Target, a putative transcriptional regulator from Oscillatoria acuminata (the sequence may be one domain of it): MSSVSAAVAPMIVWRLKIMMAIKDINSRELAEITGLAYGTITKLRTQDPSRIDVGTLNLLCMALDCTPGDLLEFVPDEN
Starting binder, a designed miniprotein and the first working design: QSEEERARGIRIINSMGNRGRRIYRDFERRIKAGEDPEKAAAEAEEALKELAEEFKRRYVLSDEVAKQDGVLYRAFLFQVRKLAKKAMQ

Co-folded model of the target and the binder:
């Protein structure tokens, strides 16, 4: 338990870029579909967010026809 | 009242989503059956437009529900266009 914070890589993987590729939707299209600003979409695609608004997550899931689990994956540390 | 309004809004959004998926699946089946992609896409797009307009006329939509119905409409519309484009290549 004592070494977890010092050595462990993040266990939550943000998958927006991957889902956009799977669905063949680019940033401009996603912004148009969701109504979110292009800059917001670009930031979310290129940078892992430390926080995400549930409303934003809702819009992304609706636009990409996916679930929150498709966008946020928990990957346990094997060792 | 407020809880009832939220529940009603969720039902409307879910109904829009379910009907949009049905239109898309019917369109997808037509593409797989070898039908003309341009004609199938035009008909699917018209069905999606009619669905969106039906929901606006049939319900008094809050701004939030109208926004989410709009997101669903645009998402299905883009999916139809992309599949049709692939089928024509």
């Amino acid at each position: 338990m004592s070494s977890v914070s010092a050595a462990v890589a993040p266990m939550i993987v943000w998958r927006l870029k991957i889902m956009m590729a799977i669905k063949d939707i680019n940033s401009r299209e996603l912004a148009e579909i969701t109504g979110l600003a292009y800059g917001t979409i670009t930031k979310l695609r290129t940078q892992d967010p430390s926080r995400i608004d549930v409303g934003t997550l809702n819009l992304l899931c609706m636009a990409l026809d996916c679930t929150p689990g498709d966008l946020l994956e928990f990957v346990p540390d094997e060792n | 009242q407020s809880e009832e309004e939220r529940a009603r809004g969720i039902r409307i959004i879910n109904s829009m989503g379910n009907r949009g998926r049905r239109i898309y699946r019917d369109f997808e089946r037509r593409i797989k059956a070898g039908e003309d992609p341009e004609k199938a896409a035009a008909e699917a797009e018209e069905a999606l437009k009619e669905l969106a307009e039906e929901f606006k006329r049939r319900y008094v939509l809050s701004d939030e529900v109208a926004k989410q119905d709009g997101v669903l409409y645009r998402a299905f519309l883009f999916q139809v266009r992309k599949l049709a484009k692939k089928a024509m290549q």

Every structure and every outcome below is computed by a model; none has been tested at the bench.

### Step 1: R74F

R74 sits in the binder's helix 3. Its side chain hydrogen-bonds to the backbone of the target's E32 and I33, and also packs against I33. The swap puts an aromatic phenylalanine in its place. Does R74F compromise binding relative to the working design?

Result: Yes, it is predicted to compromise it, by a plain margin. The model does not settle on a trustworthy placement for the variant, so F74 has no new contacts to read. The likely reason is that phenylalanine's side chain is uncharged and cannot hydrogen-bond, so it cannot replace what arginine gives the target's backbone. R74 stays.

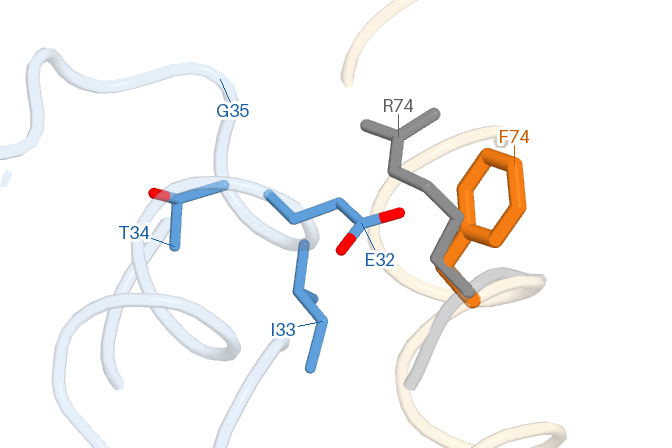
Close-up of R74F, with the old side chain gray, the new one orange and the target's E32, I33, T34 and G35 blue. Each close-up shows one of several predicted models, with close polar atoms joined by dashes; some don't hold up in repeat predictions, and the text doesn't count them.

### Step 2: F78S

F78 lies one helical turn further along helix 3. Its ring packs against the target's E29, E32 and I33, all on one target helix. The swap leaves a small, polar serine. Is binding to the target preserved in the F78S variant?

Result: No, it is predicted to be much reduced. The model gives no reliable pose here either, so what S78 would touch is unknown. A probable explanation is size and polarity: serine is too small and too polar to stand in for a large aromatic ring packed on I33. The working design keeps F78.

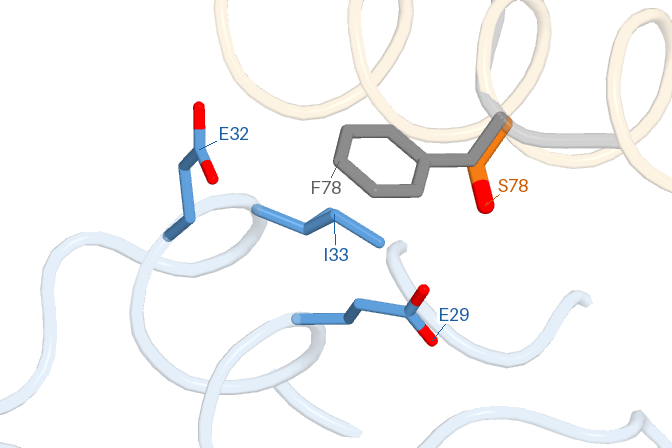
Close-up of F78S, the variant laid onto the earlier design's pose, with the target's E29, E32 and I33.

### Step 3: R74Q

This step returns to R74, whose side chain hydrogen-bonds to the backbone of the target's E32 and I33 and packs on I33. Glutamine is polar and can still hydrogen-bond, but it is shorter and carries no charge. Rate R74Q as positive, negative or null for affinity.

Result: Negative, most likely, and plainly so. Again no dependable placement emerges, so the contacts of Q74 cannot be described. Taken with R74F, this suggests that hydrogen-bonding ability alone is not enough at this position, and that arginine's length, its positive charge or both matter. R74 remains in the working design.

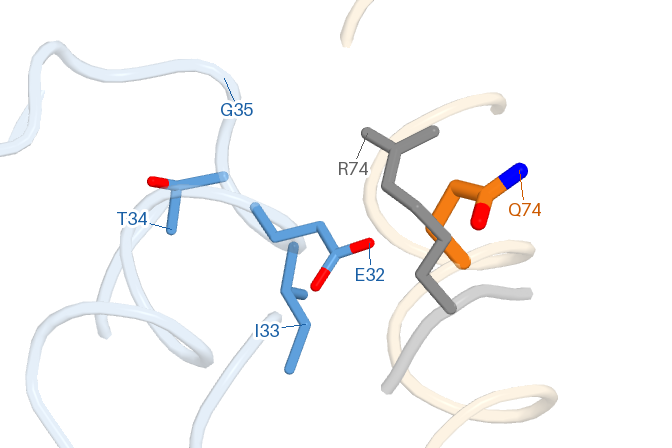
Close-up of R74Q, with the target's E32, I33, T34 and G35.

### Step 4: L72I

L72, in helix 3, packs against the target's M62. Isoleucine has the same number of carbons and the same greasy character, but branches closer to the backbone. Does L72I compromise recognition of the target?

Result: No, recognition is predicted to be about the same. I72 packs against M62 just as L72 did. The two side chains are alike in size and polarity, which probably explains why the exchange costs nothing noticeable. With no gain to carry forward, the working design keeps L72.

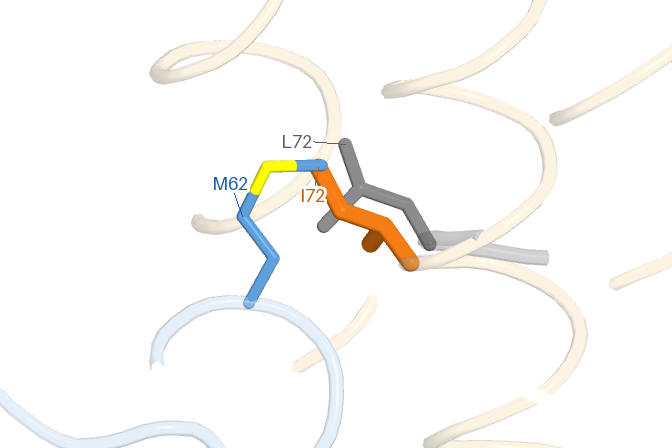
Close-up of L72I, with the target's M62.

### Step 5: R21E

R21 is in helix 1, away from the helix that makes most of the contacts. It forms a salt bridge with the target's D65, a loop residue. The swap reverses its charge, from positive to negative. What does R21E do to affinity for the target?

Result: It is predicted to leave it roughly unchanged. E21 makes no lasting contact with the target, so the salt bridge is gone, and the binder's V71 also loses its packing on the target's I33. That an acid fails to pair with the acidic D65 is no surprise. That the loss matters so little suggests the original salt bridge was contributing little. R21 stays in place.

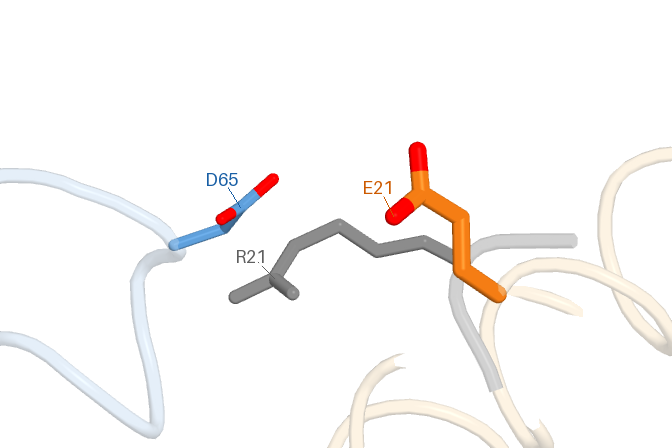
Close-up of R21E, with the target's D65.

### Step 6: V71M

V71 sits near the middle of the helix 3 contact surface. It packs against four target residues: I33, T34, M62 and A63. Methionine is also hydrophobic, but longer and more flexible. Predict the consequence of V71M for target engagement.

Result: Probably much weaker engagement. The model finds no convincing pose, so there are no contacts to report for M71. Since the swap keeps the greasy character and mainly adds length, the likely problem is size: the space around V71 seems to have little room to spare. V71 is retained.

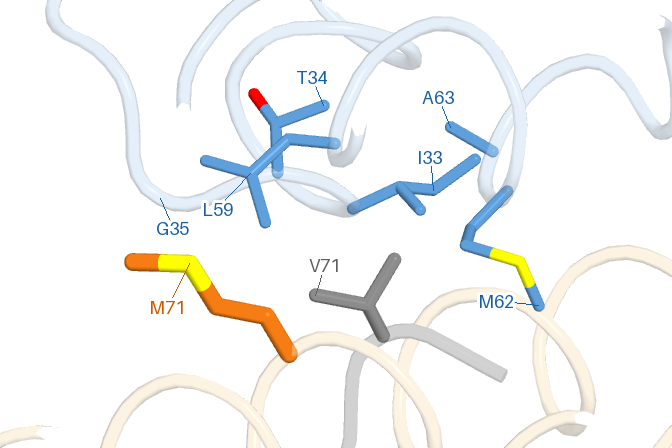
Close-up of V71M, with the target's I33, T34, G35, L59, M62 and A63.

### Step 7: V71Y

The same valine, packed on the target's I33, T34, M62 and A63, is now exchanged for tyrosine, which brings a large aromatic ring and a hydroxyl group. Does V71Y compromise binding relative to the working design?

Result: Yes, the prediction is a large loss. As with methionine, the modelled complex is too uncertain to show where the new side chain would go. Methionine and tyrosine differ in shape and polarity, but both are bigger than valine, so crowding is the explanation that fits both. V71 stays.

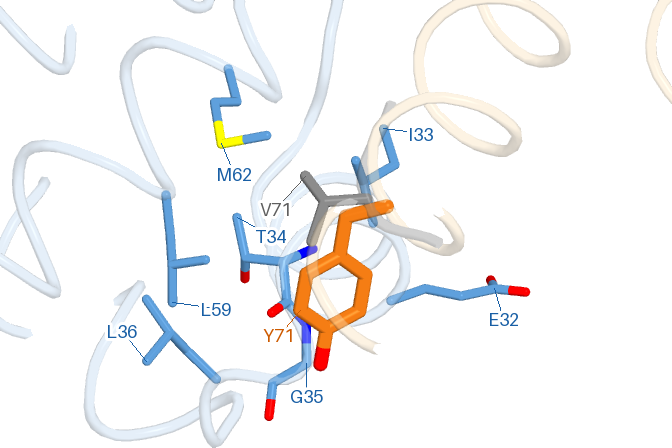
Close-up of V71Y, the variant laid onto the earlier design's pose, with the target's E32, I33, T34, G35, L36, L59 and M62.

### Step 8: K82R

K82 is towards the end of helix 3. Its side chain hydrogen-bonds to the backbone of the target's D24, a loop residue, and packs against it. Arginine keeps the positive charge on a larger head group. Is binding to the target preserved in the K82R variant?

Result: Yes, essentially preserved, according to the prediction. R82 keeps both contacts with D24 and adds salt bridges with D24 and with the target's E29. Those extra pairings look attractive, yet they bring no visible gain. Perhaps lysine's own positive charge already does most of what this acidic patch asks for. K82 is kept.

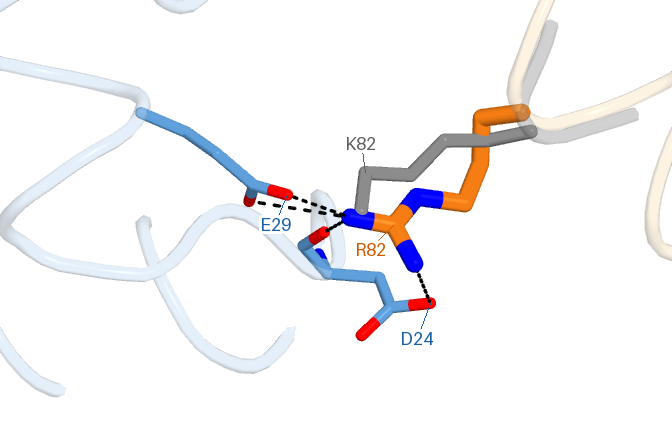
Close-up of K82R, with the target's D24 and E29.

### Step 9: K82E

K82 again, with its hydrogen bond to the backbone of the target's D24 and its packing there. This time the positive charge is replaced by a negative one. Rate K82E as positive, negative or null for affinity.

Result: Negative, most likely, and strongly so. No credible placement is found for the variant. The likely cause is charge: glutamate would face the target's acidic D24 and E29, and like charges repel. Arginine, which keeps the positive charge, shows no such loss. K82 stays in the working design.

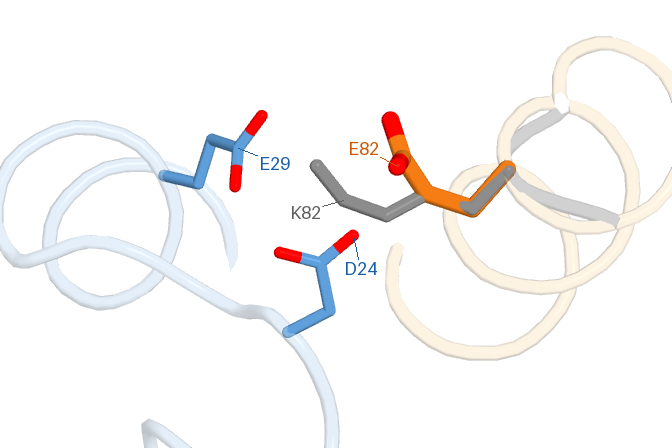
Close-up of K82E, the variant laid onto the earlier design's pose, with the target's D24 and E29.

### Step 10: Q68E

Q68, near the start of helix 3, hydrogen-bonds to the target's N58 and packs against M62. Glutamate has nearly the same size and shape but carries a negative charge. Does Q68E compromise recognition of the target?

Result: No, recognition is predicted to be largely unaffected. E68 keeps the hydrogen bond to N58 and the packing on M62. Asparagine is neutral and can pair with either side chain, which probably explains the even result. Q68 is carried on.

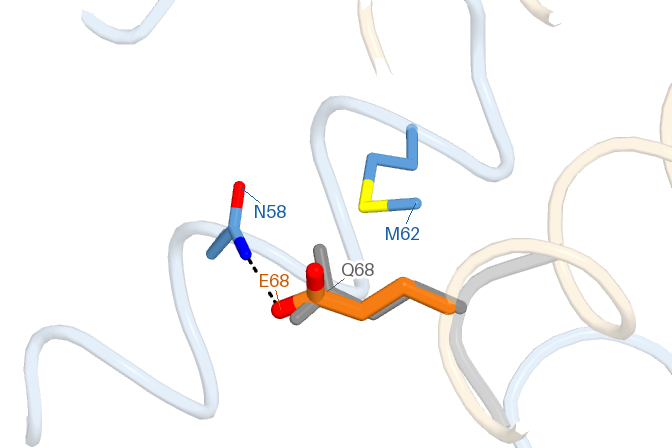
Close-up of Q68E, with the target's N58 and M62.

### Step 11: A75P

A75 lies within helix 3, where its small side chain packs against the target's A63. The swap introduces proline, whose ring ties the side chain back to the backbone. What does A75P do to affinity for the target?

Result: It is predicted to lower it a great deal. The model offers no confident arrangement for P75. Proline lacks the backbone hydrogen that helices use for their internal bonding, so the likely harm is to helix 3 itself, and with it to the many contacts that helix carries. A75 stays.

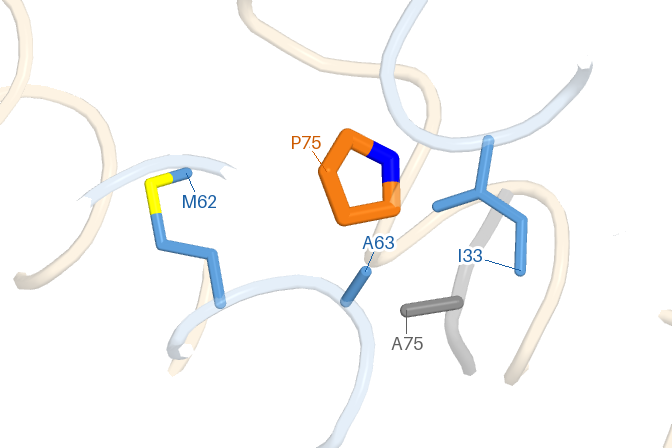
Close-up of A75P, with the target's I33, M62 and A63.

### Step 12: K67H

K67, close to the start of helix 3, packs against the target's L59 and makes no other listed contact. Histidine is shorter, with a flat aromatic ring that can also hydrogen-bond. Predict the consequence of K67H for target engagement.

Result: Probably stronger engagement, by a plain margin. H67 still packs on L59, and its side chain gains a hydrogen bond to the backbone of the target's T34. That added polar contact, made without giving up the hydrophobic one, is the likely source of the gain. The working design now carries H67.

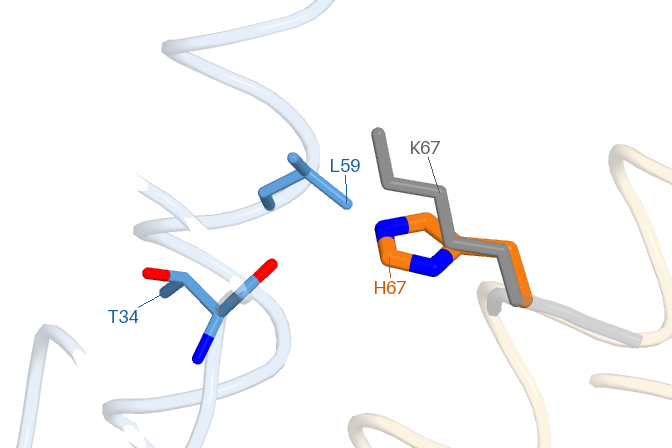
Close-up of K67H, with the target's T34 and L59.

### Step 13: E50A

E50 is in helix 2 and has no steady contact with the target. Alanine removes its charge and most of its side chain. Does E50A compromise binding relative to the working design?

Result: No, it is predicted to match it closely. A50 touches nothing on the target either. A position away from the interface would be expected to have little direct influence, and that fits here. E50 is kept, alongside H67.

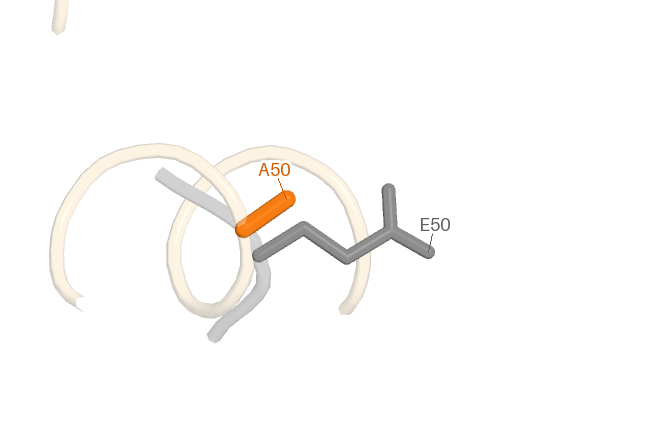
Close-up of E50A; no target residue is close enough to be drawn.

### Step 14: Q79R

Q79, in helix 3 beside F78, makes only marginal contact with the target's K23 and I25. Arginine is longer and positively charged. Is binding to the target preserved in the Q79R variant?

Result: Preserved and improved, the model predicts, by a plain margin. The side chain of R79 hydrogen-bonds to the backbone of the target's M62 and A63 and packs against D65. Nearby, F78 gains packing on I25. There are losses too: R21 gives up its salt bridge with D65, and V71 no longer packs on M62 or A63. On balance, the longer, charged side chain probably helps by reaching a polar, partly acidic stretch that glutamine barely engaged. R79 joins H67 in the working design.

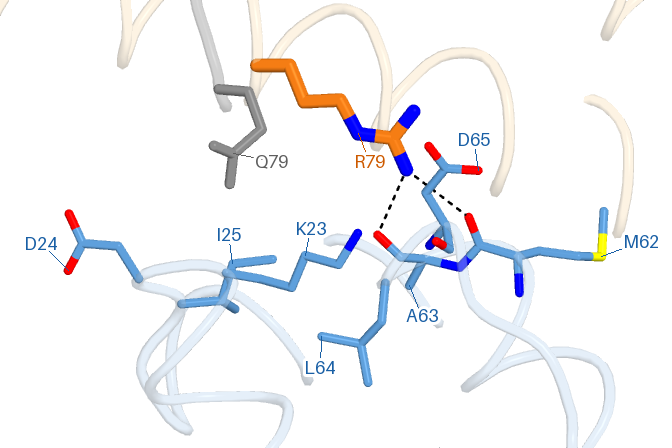
Close-up of Q79R, with the target's K23, D24, I25, M62, A63, L64 and D65.

### Step 15: Q68M

Q68 still hydrogen-bonds to the target's N58 and packs on M62. Methionine is similar in length but hydrophobic. Rate Q68M as positive, negative or null for affinity.

Result: Negative, most likely, and plainly so. M68 packs on M62 and on L59, but the hydrogen bond to N58 is gone. Elsewhere, V71 regains M62, F78 regains E32, and R79 forms a salt bridge with D65, while H67 loses L59 and F78 loses I25. More greasy contact at position 68 does not pay here, and the lost hydrogen bond is a reasonable suspect, since glutamate kept it and held level. Q68 remains.

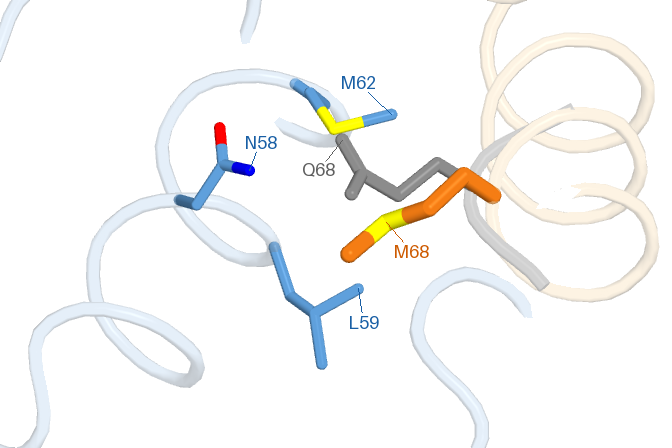
Close-up of Q68M, with the target's N58, L59 and M62.

### Step 16: G17N

G17 is in helix 1 and makes no steady contact with the target. Asparagine adds a small polar side chain. Does G17N compromise recognition of the target?

Result: No, recognition is predicted to improve, again by a plain margin. N17 does not touch the target either, so the contacts do not explain the gain. One tentative idea is that glycine is unusually flexible, and that replacing it steadies helix 1. The working design now holds N17, H67 and R79.

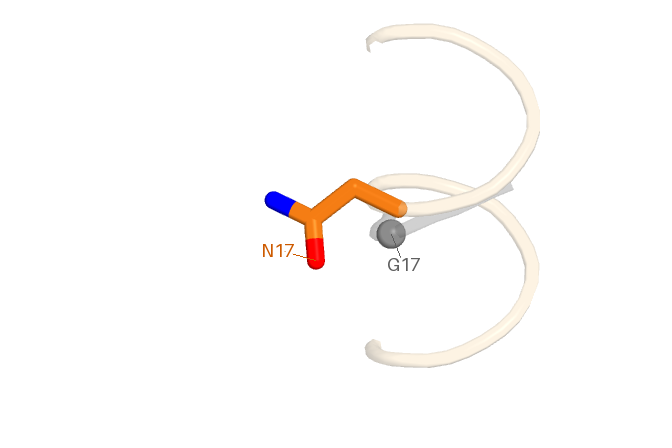
Close-up of G17N; no target residue is close enough to be drawn.

### Step 17: E50A

The helix 2 swap comes back, now in a working design that has changed at two more positions. E50 still has no steady contact with the target. What does E50A do to affinity for the target?

Result: It is predicted to leave it more or less unchanged. A50 makes no target contact, as before. The new background does not alter the picture, which supports the view that this side chain has little bearing on binding. E50 stays.

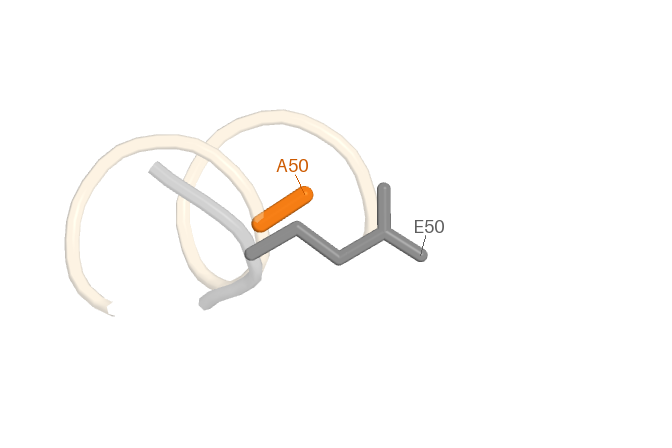
Close-up of E50A in the later working design; no target residue is close enough to be drawn.

### Step 18: V60T

V60 sits in a loop of the binder, just ahead of helix 3, with no steady contact with the target. Threonine is close to valine in size and shape but carries a hydroxyl group. Predict the consequence of V60T for target engagement.

Result: Probably no real change in engagement. T60 makes no steady contact with the target. The swap is small and lies off the interface, which is likely why little happens. V60 is kept.

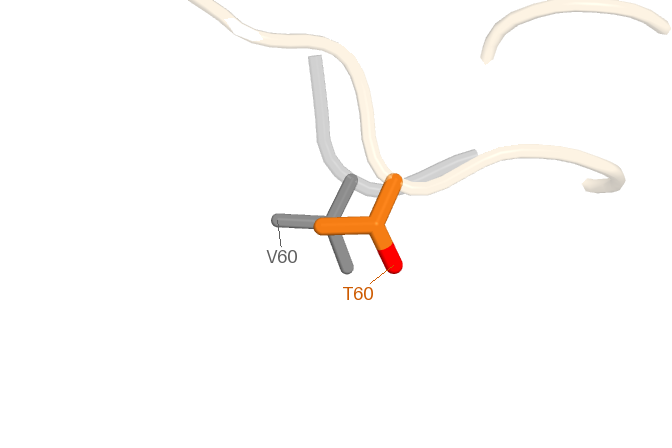
Close-up of V60T; no target residue is close enough to be drawn.

### What this target wants from a binder

The best design overall carries three swaps, K67H, Q79R and G17N, and is predicted to be far better than the starting one: QSEEERARGIRIINSMNNRGRRIYRDFERRIKAGEDPEKAAAEAEEALKELAEEFKRRYVLSDEVAHQDGVLYRAFLFRVRKLAKKAMQ

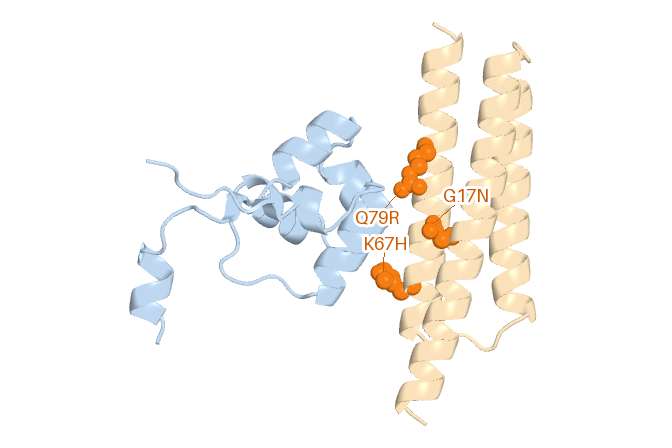
The whole final complex, target pale blue and binder pale orange, with the side chains that differ from the start as orange spheres.

The predictions favor a binder that presents one well-formed helix, here helix 3, to the target. Proline within that helix, at position 75, is best avoided.

In the middle of the helix, position 71 favors a compact hydrophobic residue such as valine against I33 and T34; both larger side chains tried there are predicted to cost a great deal. Position 78 favors a large aromatic ring over I25, E29 and I33, and small polar serine is a poor substitute. Position 72 needs a mid-sized greasy side chain against M62, and leucine and isoleucine serve about equally.

Around this core, polar and charged side chains do specific jobs. Position 74 favors arginine, which reaches the backbone of E32 and I33; neither phenylalanine nor glutamine replaces it. Position 82 needs a positive charge near the acidic D24 and E29. Lysine and arginine are level there, and glutamate should be avoided. Position 68 favors a side chain that can hydrogen-bond to N58, whether glutamine or glutamate, over purely greasy methionine. At position 79, arginine is favored for reaching the backbone of M62 and A63 beside D65. At position 67, histidine is favored for combining packing on L59 with a hydrogen bond to T34's backbone.

Two cautions follow. An added or lost salt bridge need not change the outcome, as positions 82 and 21 show. And a residue that never touches the target can still matter: G17N is predicted to help for reasons the contacts leave open, while changes at positions 50 and 60 make little difference.